User: The target is the thiamine biosynthesis protein ThiS from Xanthomonadales: MKIEVSLFGAFRDFEPDALVALEIPAASRVSDLRRALSAHGSAHWVGFKQGLMERSAFASATCILRDHEPLPEGERIVVLPPVGGG

The starting binder is a nanobody: QVQLQESGGGLVQAGSSLRLACAATGSVDENTILGWYRQAPGKQRGMVAIIDYVGSTAYADSVKGRFTISRDNAKNTVYLQMNSLKPEDTATYYCHALKFLDEDSPEIFGSYWGQGTQVTVSS

Co-folded model of the target and the binder:
Amino acid sequence: MKIEVSLFGAFRDFEPDALVALEIPAASRVSDLRRALSAHGSAHWVGFKQGLMERSAFASATCILRDHEPLPEGERIVVLPPVGGG
Amino acid sequence: QVQLQESGGGLVQAGSSLRLACAATGSVDENTILGWYRQAPGKQRGMVAIIDYVGSTAYADSVKGRFTISRDNAKNTVYLQMNSLKPEDTATYYCHALKFLDEDSPEIFGSYWGQGTQVTVSS
């Protein structure tokens, strides 16, 4: 399945339009997307650290997505880093 | 606790512009994502645009280039500028706040909705 992820906060400058497209297996879960996006970042994003991905949430049009949940089909997914420290 | 109050909806002709505003009150902080969602009759509620505290945005493909979300952190207000409106943009528009309750566990969150404002675009 193809999935597009919108990049927020600390992720936003890694890609020219703050958007990345990934191809992942059908019926993947959010944890599979986290892993695939982390691998993409490790390969392509200068300064990317896996700890950022581990602390980040994924969201759809309706809610925060939890790692065990299946990825919603046909919806925009966003990655939301924690907004630090205040 | 976050309370949301939308304004700016109305009936307009295709090609027109509208600006929605949503005033957020309560515990709105740097860990709060504000956004606009819409629901047309017979459809599921869908994301239109969202914005974080530092100005990162995401848009639905159907509104990219026509709609602009912005946020005034001093007023805790989020705006949606809607240009080049089309009949398919007709929907109830809902303001939404997603608040992370624990910065060490971002999956712990609060989700808050406004009551909605109607936008109707006639051909």
């Amino acid at each position: 399945m193809k999935i597009e992820v919108s990049l927020f906060g600390a992720f936003r400058d890694f890609e020219p339009d703050a958007l990345v497209a990934l191809e992942i297996p059908a019926a993947s879960r959010v944890s599979d997307l986290r892993r695939a996006l982390s691998a993409h970042g490790s390969a392509h994003w200068v300064g990317f650290k896996q700890g950022l991905m581990e602390r980040s949430a994924f969201a759809s049009a309706t809610c925060i997505l939890r790692d065990h949940e299946p990825l919603p089909e046909g919806e925009r997914i966003v990655v939301l880093p924690p907004v630090g420290g205040g | 606790q976050v309370q949301l109050q939308e304004s700016g909806g109305g009936l307009v002709q295709a090609g027109s512009s509208l600006r929605l505003a949503c005033a957020a009150t309560g515990s709105v902080d740097e860990n709060t994502i504000l956004g606009w969602y819409r629901q047309a009759p017979g459809k599921q509620r869908g994301m239109v645009a969202i914005i974080d505290y530092v100005g990162s945005t995401a848009y639905a493909d159907s509104v990219k280039g026509r709609f602009t979300i912005s946020r005034d952190n001093a007023k805790n207000t989020v705006y949606l500028q809607m240009n080049s409106l089309k009949p398919e943009d007709t929907a109830t528009y809902y303001c939404h706040a997603l608040k992370f309750l624990d910065e060490d566990s971002p999956e712990i969150f609060g989700s808050y909705w406004g009551q909605g404002t109607q936008v109707t675009v006639s051909s």

What is the site like?

Model: Both the structures and the outcomes here are computational predictions, not experimental measurements. Numbering runs sequentially along each chain, without an antibody scheme.

The target offers a nonpolar surface made of Phe8, Ala57, Ile64, Val78, Leu80 and a loop from Pro81 to Gly84, with Arg12, Arg55 and Arg66 nearby. Of the binder's three variable loops, CDR2 gathers around target Phe8, while CDR3 sets Phe100 against target Ala57 and Leu80, and Leu98 and Phe109 against target Ile64. The framework meets target Ala61. Each variant is compared with the baseline, the best design so far.

User: What happens with Asp52 to Trp and Thr57 to Phe in CDR2, plus Leu98 to Tyr in CDR3?

Model: The variant ranks lower. Originally Asp52 rests on target Phe8, Thr57 grazes it, and Leu98 meets target Ile64. The variant cannot be placed reliably, so its contacts are unknown. Three added aromatic side chains may crowd the interface, but no single swap can be blamed.

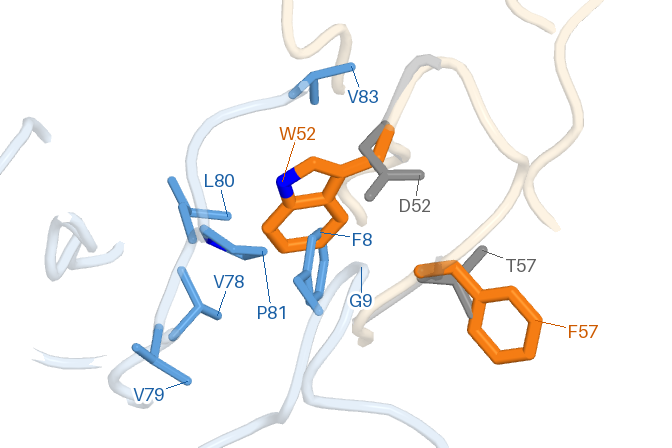
Asp52 to Trp and Thr57 to Phe, overlaid on the earlier pose near target Phe8, with old side chains gray, new ones orange and target residues blue. These views use one predicted model apiece and draw its polar contacts as dashes; the text counts only contacts that most of the models share.

User: And Pro106 to Tyr in CDR3?

Model: This is a poorer predicted binder. Pro106 only skims target Arg55, Ser56 and Ala57, and the tyrosine version has no dependable placement. Proline restricts the backbone, so it may help shape the loop.

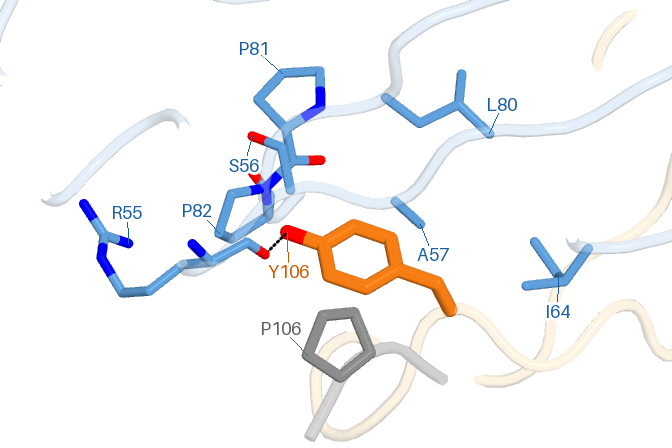
Pro106 to Tyr beside target Arg55, Ser56 and Ala57.

User: What about Asn31 to Arg in CDR1, with Asp52 to Tyr and Gly55 to Lys in CDR2?

Model: Together they are predicted to be deleterious. Asn31 and Gly55 lightly touch target Val83 and Arg12, respectively, and Asp52 lies on target Phe8. The new arrangement is uncertain, though added bulk and positive charge may suit this arginine-bordered site poorly.

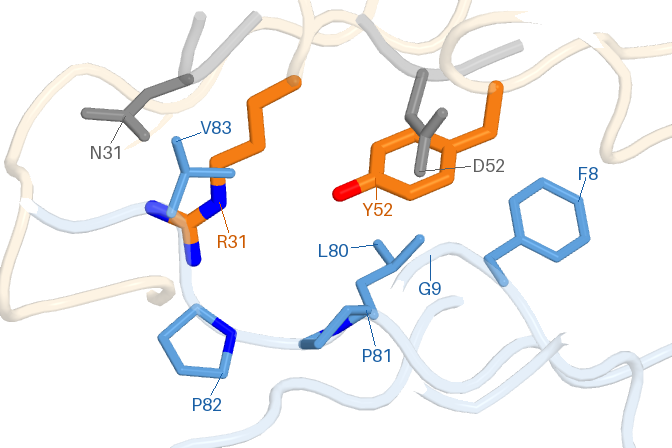
Asp52 to Tyr and Asn31 to Arg near target Phe8 and Val83.

User: How does Phe100 to Thr in CDR3 fare?

Model: It ranks lower. The phenyl ring covers target Ala57 and Leu80, and without it the model finds no convincing fit. Threonine is probably too small and polar for that patch.

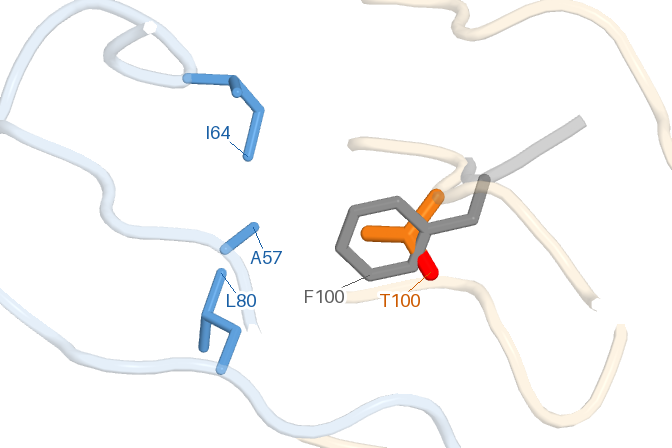
Phe100 to Thr, overlaid on the earlier pose by target Ala57, Ile64 and Leu80.

User: What about Glu30 to Arg and Asn31 to Asp in CDR1, with Ser56 to Asp in CDR2?

Model: This is a better predicted binder, and all three swaps enter the baseline. Positions 30 and 31 still brush target Val83, with Arg30 now also grazing target Gly85 and Asp31 target Pro82. Binder Ser56 touches target Phe8 and hydrogen bonds to target Gly9 and Arg12, whereas Asp56 simply rests against Gly9.

Elsewhere, binder Gln44 meets target Thr62 and binder Met47 gains a backbone hydrogen bond with target Ala61, while Phe100 leaves target Leu80. The binder may be settling differently, but this variant cannot show which swap matters.

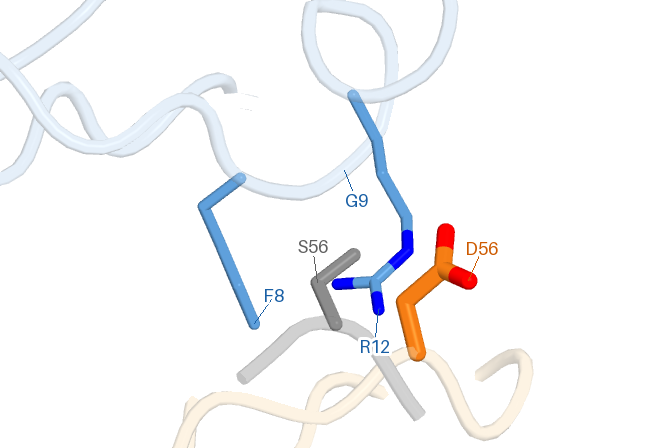
Ser56 to Asp beside target Phe8, Gly9 and Arg12.

User: And Ile33 to Phe in CDR1?

Model: The swap is predicted to be deleterious. Either side chain contacts target Phe8 and Leu80, but with the ring, binder Phe100 loses target Pro81 and binder Glu107 loses target Asp67. The extra volume may displace CDR3.

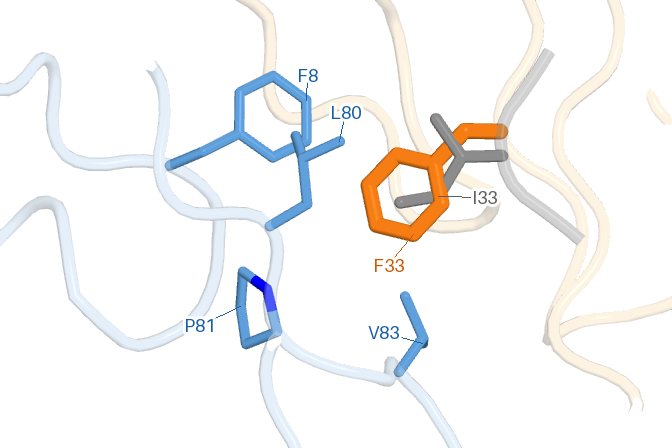
Ile33 to Phe near target Phe8 and Leu80.

User: What do Arg30 to Glu, Val54 to Asp and Asp56 to Ser do together?

Model: They rank far lower. In the baseline, Arg30 skims target Val83 and Gly85, Val54 in CDR2 sits against Val83, and Asp56 meets target Gly9. The variant has no trustworthy pose. A charge facing nonpolar Val83 could be costly, although the two accompanying reversions cloud that inference.

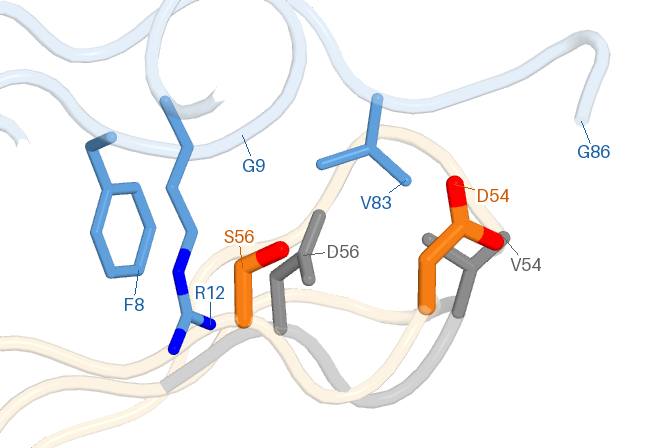
Asp56 to Ser and Val54 to Asp near target Gly9, Arg12 and Val83.

User: How about Asp31 to Gln, Tyr53 to Trp and Phe109 to Trp, one in each CDR?

Model: That gives a much poorer predicted binder. Asp31 and Tyr53 only graze the target around Val83, while Phe109 lies against target Ile64 and Arg66. Every replacement is larger, so crowding is plausible, but the modelled complex is too uncertain to tell.

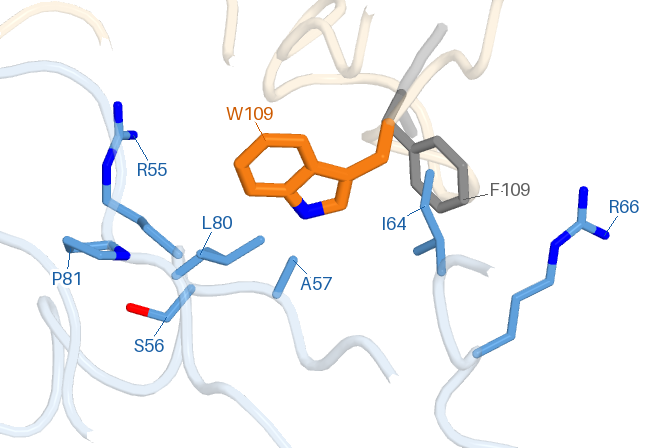
Phe109 to Trp near target Ile64 and Arg66.

User: And Asp31 to Asn alone?

Model: The reversion ranks lower. Asn31 keeps a light touch on target Val83 but not Pro82, and binder Met47, Phe100 and Pro106 lose their packing against target Ala61, Pro81 and Glu54, respectively. Since the two side chains are similar in size, aspartate's charge probably contributes to the earlier gain.

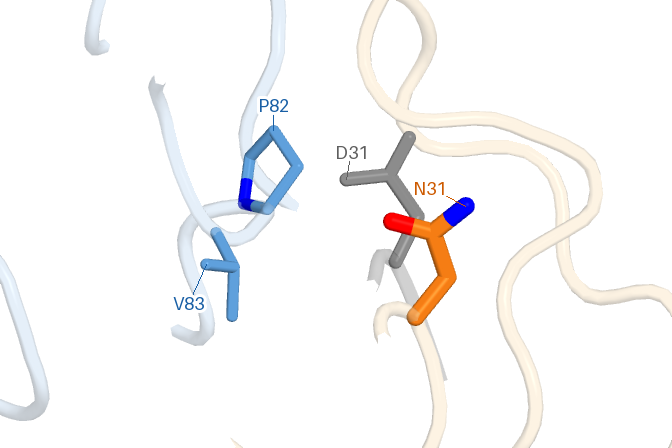
Asp31 to Asn beside target Pro82 and Val83.

User: What does Ile50 to Thr in CDR2 do?

Model: It is predicted to be strongly deleterious. Ile50 presses against target Phe8, and no reliable complex emerges with threonine. A shorter side chain bearing a hydroxyl likely covers that ring less well.

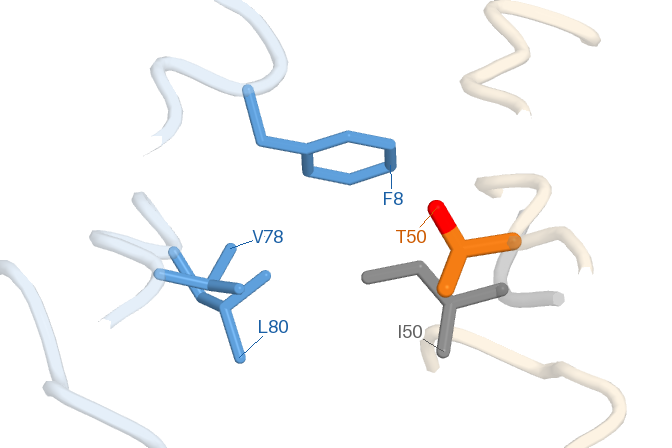
Ile50 to Thr near target Phe8, Val78 and Leu80.

User: And Ala58 to Leu, also in CDR2?

Model: This ranks higher and joins the baseline. Alanine reaches only target Phe8, whereas leucine also reaches target Ser6 and Val78. The longer nonpolar side chain appears to fill available space beside the ring.

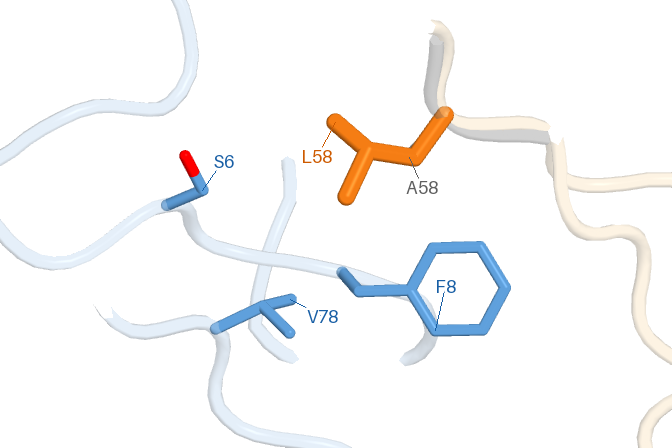
Ala58 to Leu with target Ser6, Phe8 and Val78.

User: What about Asp52 to Glu?

Model: The variant is a far poorer predicted binder. Both acids contact target Phe8 and Val83, though binder Asp56 loses target Gly9. With charge unchanged, the extra length is the likely problem, but the contacts do not explain so large a drop.

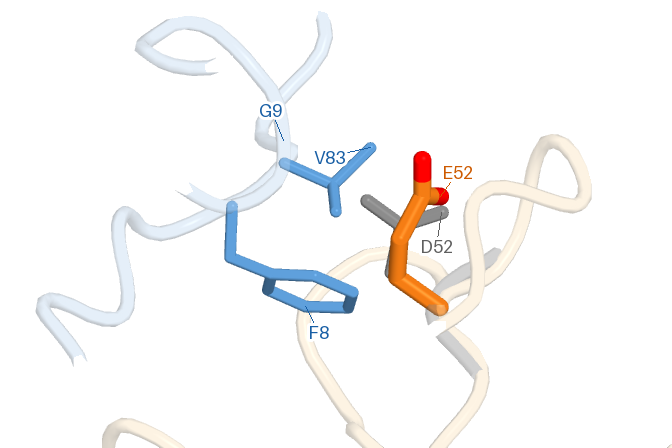
Asp52 to Glu with target Phe8, Gly9 and Val83.

User: How does Gly110 to Asn in CDR3 fare?

Model: It ranks far higher and becomes the baseline. Neither residue makes a steady target contact. However, binder Phe100 gains target Ser56 and Leu80, and binder Glu107 forms a salt bridge with target Arg66. Meanwhile, binder Ile33 leaves target Phe8 and Leu80, and binder Asp56 leaves target Gly9. The effect seems indirect: replacing flexible glycine may favor a CDR3 shape that fits better.

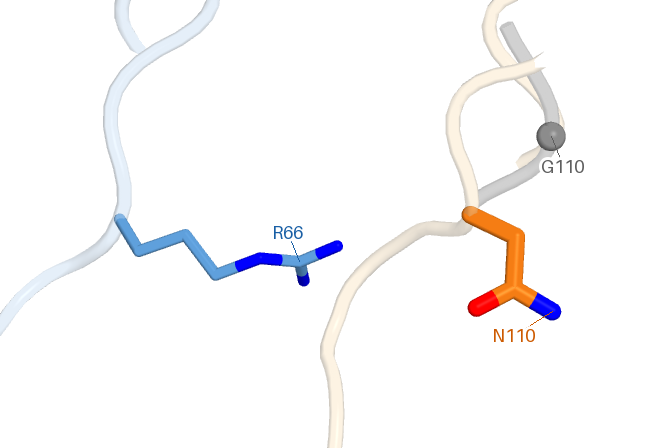
Gly110 to Asn, shown with target Arg66.

User: And Arg30 to Glu by itself?

Model: The swap is predicted to be neutral, so the baseline keeps Arg30. Arginine brushes target Val83 and Gly84, glutamate only Val83, and binder Asp31 loses target Pro82. Tolerance of a reversed charge suggests that this peripheral position contributes little.

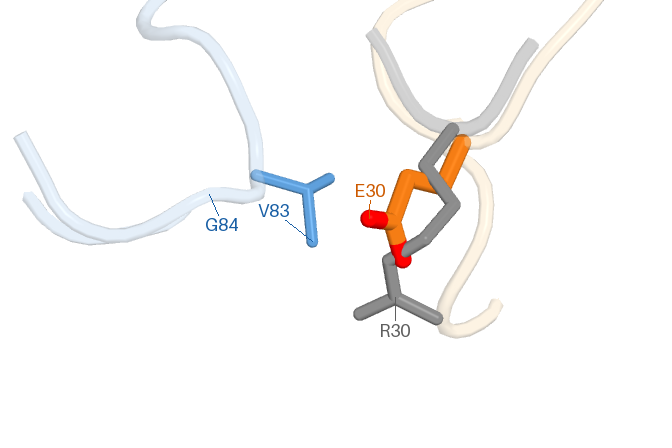
Arg30 to Glu near target Val83 and Gly84.

User: What about Asp52 to Tyr on its own?

Model: It ranks lower. Tyrosine keeps target Phe8 and Val83, adds target Pro81 and Gly84, and hydrogen bonds to the Pro81 backbone. Other binder residues gain contacts with target Leu80, Ile64 and Arg55. Yet Ile50 comes off target Phe8, and Asp31 loses target Pro82 and its hydrogen bond to the Val83 backbone. The displaced interactions may be worth more than the new ones.

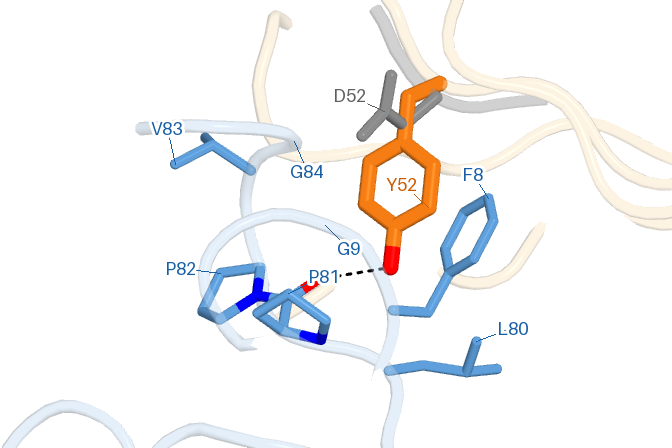
Asp52 to Tyr among target Phe8, Pro81, Val83 and Gly84.

User: And Arg30 to Phe, Asp56 to Tyr and Leu58 to Phe together?

Model: The combination is a poorer predicted binder. Phe30 rests on target Gly84, which arginine only skims. Tyr56 adds target Gly9 to its Phe8 contact, and Phe58 adds target Ser6 to Phe8 and Val78. Packing also grows elsewhere, although binder Asp31 loses target Pro82. These contacts do not clearly explain the decline or single out a swap.

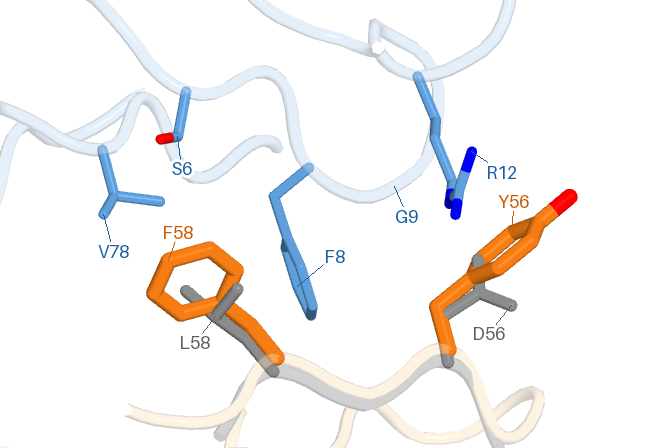
Asp56 to Tyr and Leu58 to Phe near target Ser6, Phe8, Gly9 and Val78.

User: What does Leu101 to Phe in CDR3 do?

Model: It is predicted to be deleterious. Leucine hardly reaches target Arg55, while phenylalanine lies against both Arg55 and target Pro82, and binder Leu98 gains target Ile64. The cost is not evident from the contacts.

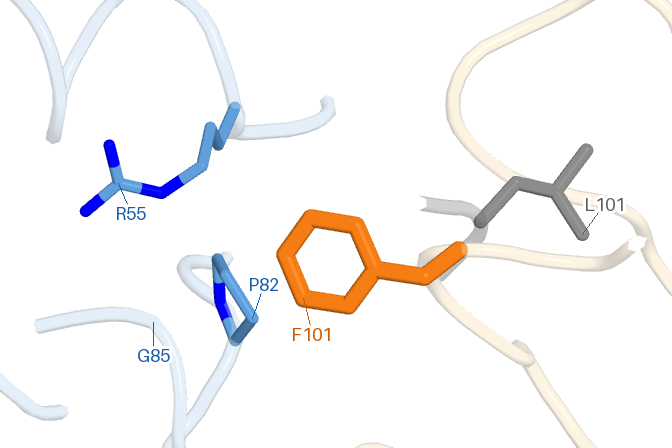
Leu101 to Phe beside target Arg55 and Pro82.

User: And Asp52 to Trp alone?

Model: That variant ranks far lower. Tryptophan retains target Phe8 and Val83, adds target Leu80 and Gly84, and hydrogen bonds to the target's Pro81 backbone. Despite further gains nearby, binder Ile50 loses Phe8, and binder Asp31 loses its hydrogen bonds to the Val83 and Gly84 backbones. Glutamate, tyrosine and tryptophan all fall below aspartate, suggesting that this position favors a short side chain.

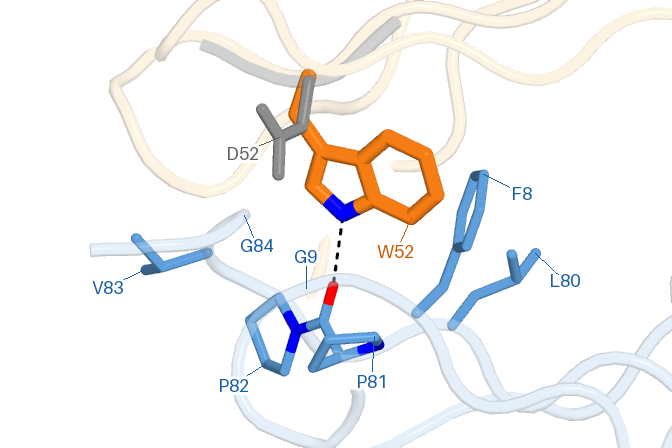
Asp52 to Trp among target Phe8, Leu80, Pro81 and Val83.

User: Which design is best overall?

Model: The best carries Glu30 to Arg, Asn31 to Asp, Ser56 to Asp, Ala58 to Leu and Gly110 to Asn. It is a far better predicted binder than the start, with a confidently modelled interface.

Its sequence is: QVQLQESGGGLVQAGSSLRLACAATGSVDRDTILGWYRQAPGKQRGMVAIIDYVGDTLYADSVKGRFTISRDNAKNTVYLQMNSLKPEDTATYYCHALKFLDEDSPEIFNSYWGQGTQVTVSS

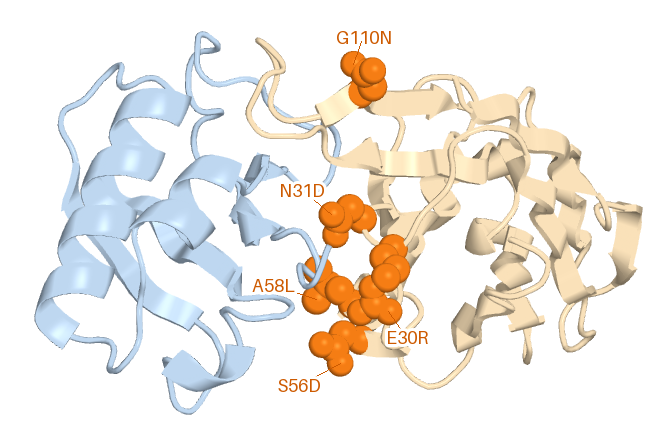
The final complex, with the target pale blue, the binder pale orange and side chains that differ from the start as orange spheres.

User: What does this target want from a binder?

Model: The predictions favor nonpolar side chains over its nonpolar surface. In CDR2, that means aliphatic Ile50 and Leu58 on target Phe8 and Val54 on target Val83, alongside compact Asp52, which touches both. In CDR3, it means aromatic Phe100 across target Ser56, Ala57 and Leu80 through Pro82, and Phe109 on target Ala57, Ile64 and Arg66.

At the edges, the favored design pairs acids with target arginines: Glu107 with Arg66, and Asp31 with Arg55. Asp31 also hydrogen bonds to the target backbone at Val83 and Gly84, and framework Gln44 and Met47 hold target Thr62 and Ala61. Asparagine is preferred to glycine at binder position 110, possibly for loop shape, while position 30 accepts either charge.

The predictions argue against threonine at binder positions 50 and 100, larger residues at 52, and aromatic swaps at 33, 101 and 106. Added contacts alone do not ensure better predicted binding, especially when they disturb Asp31 or Ile50.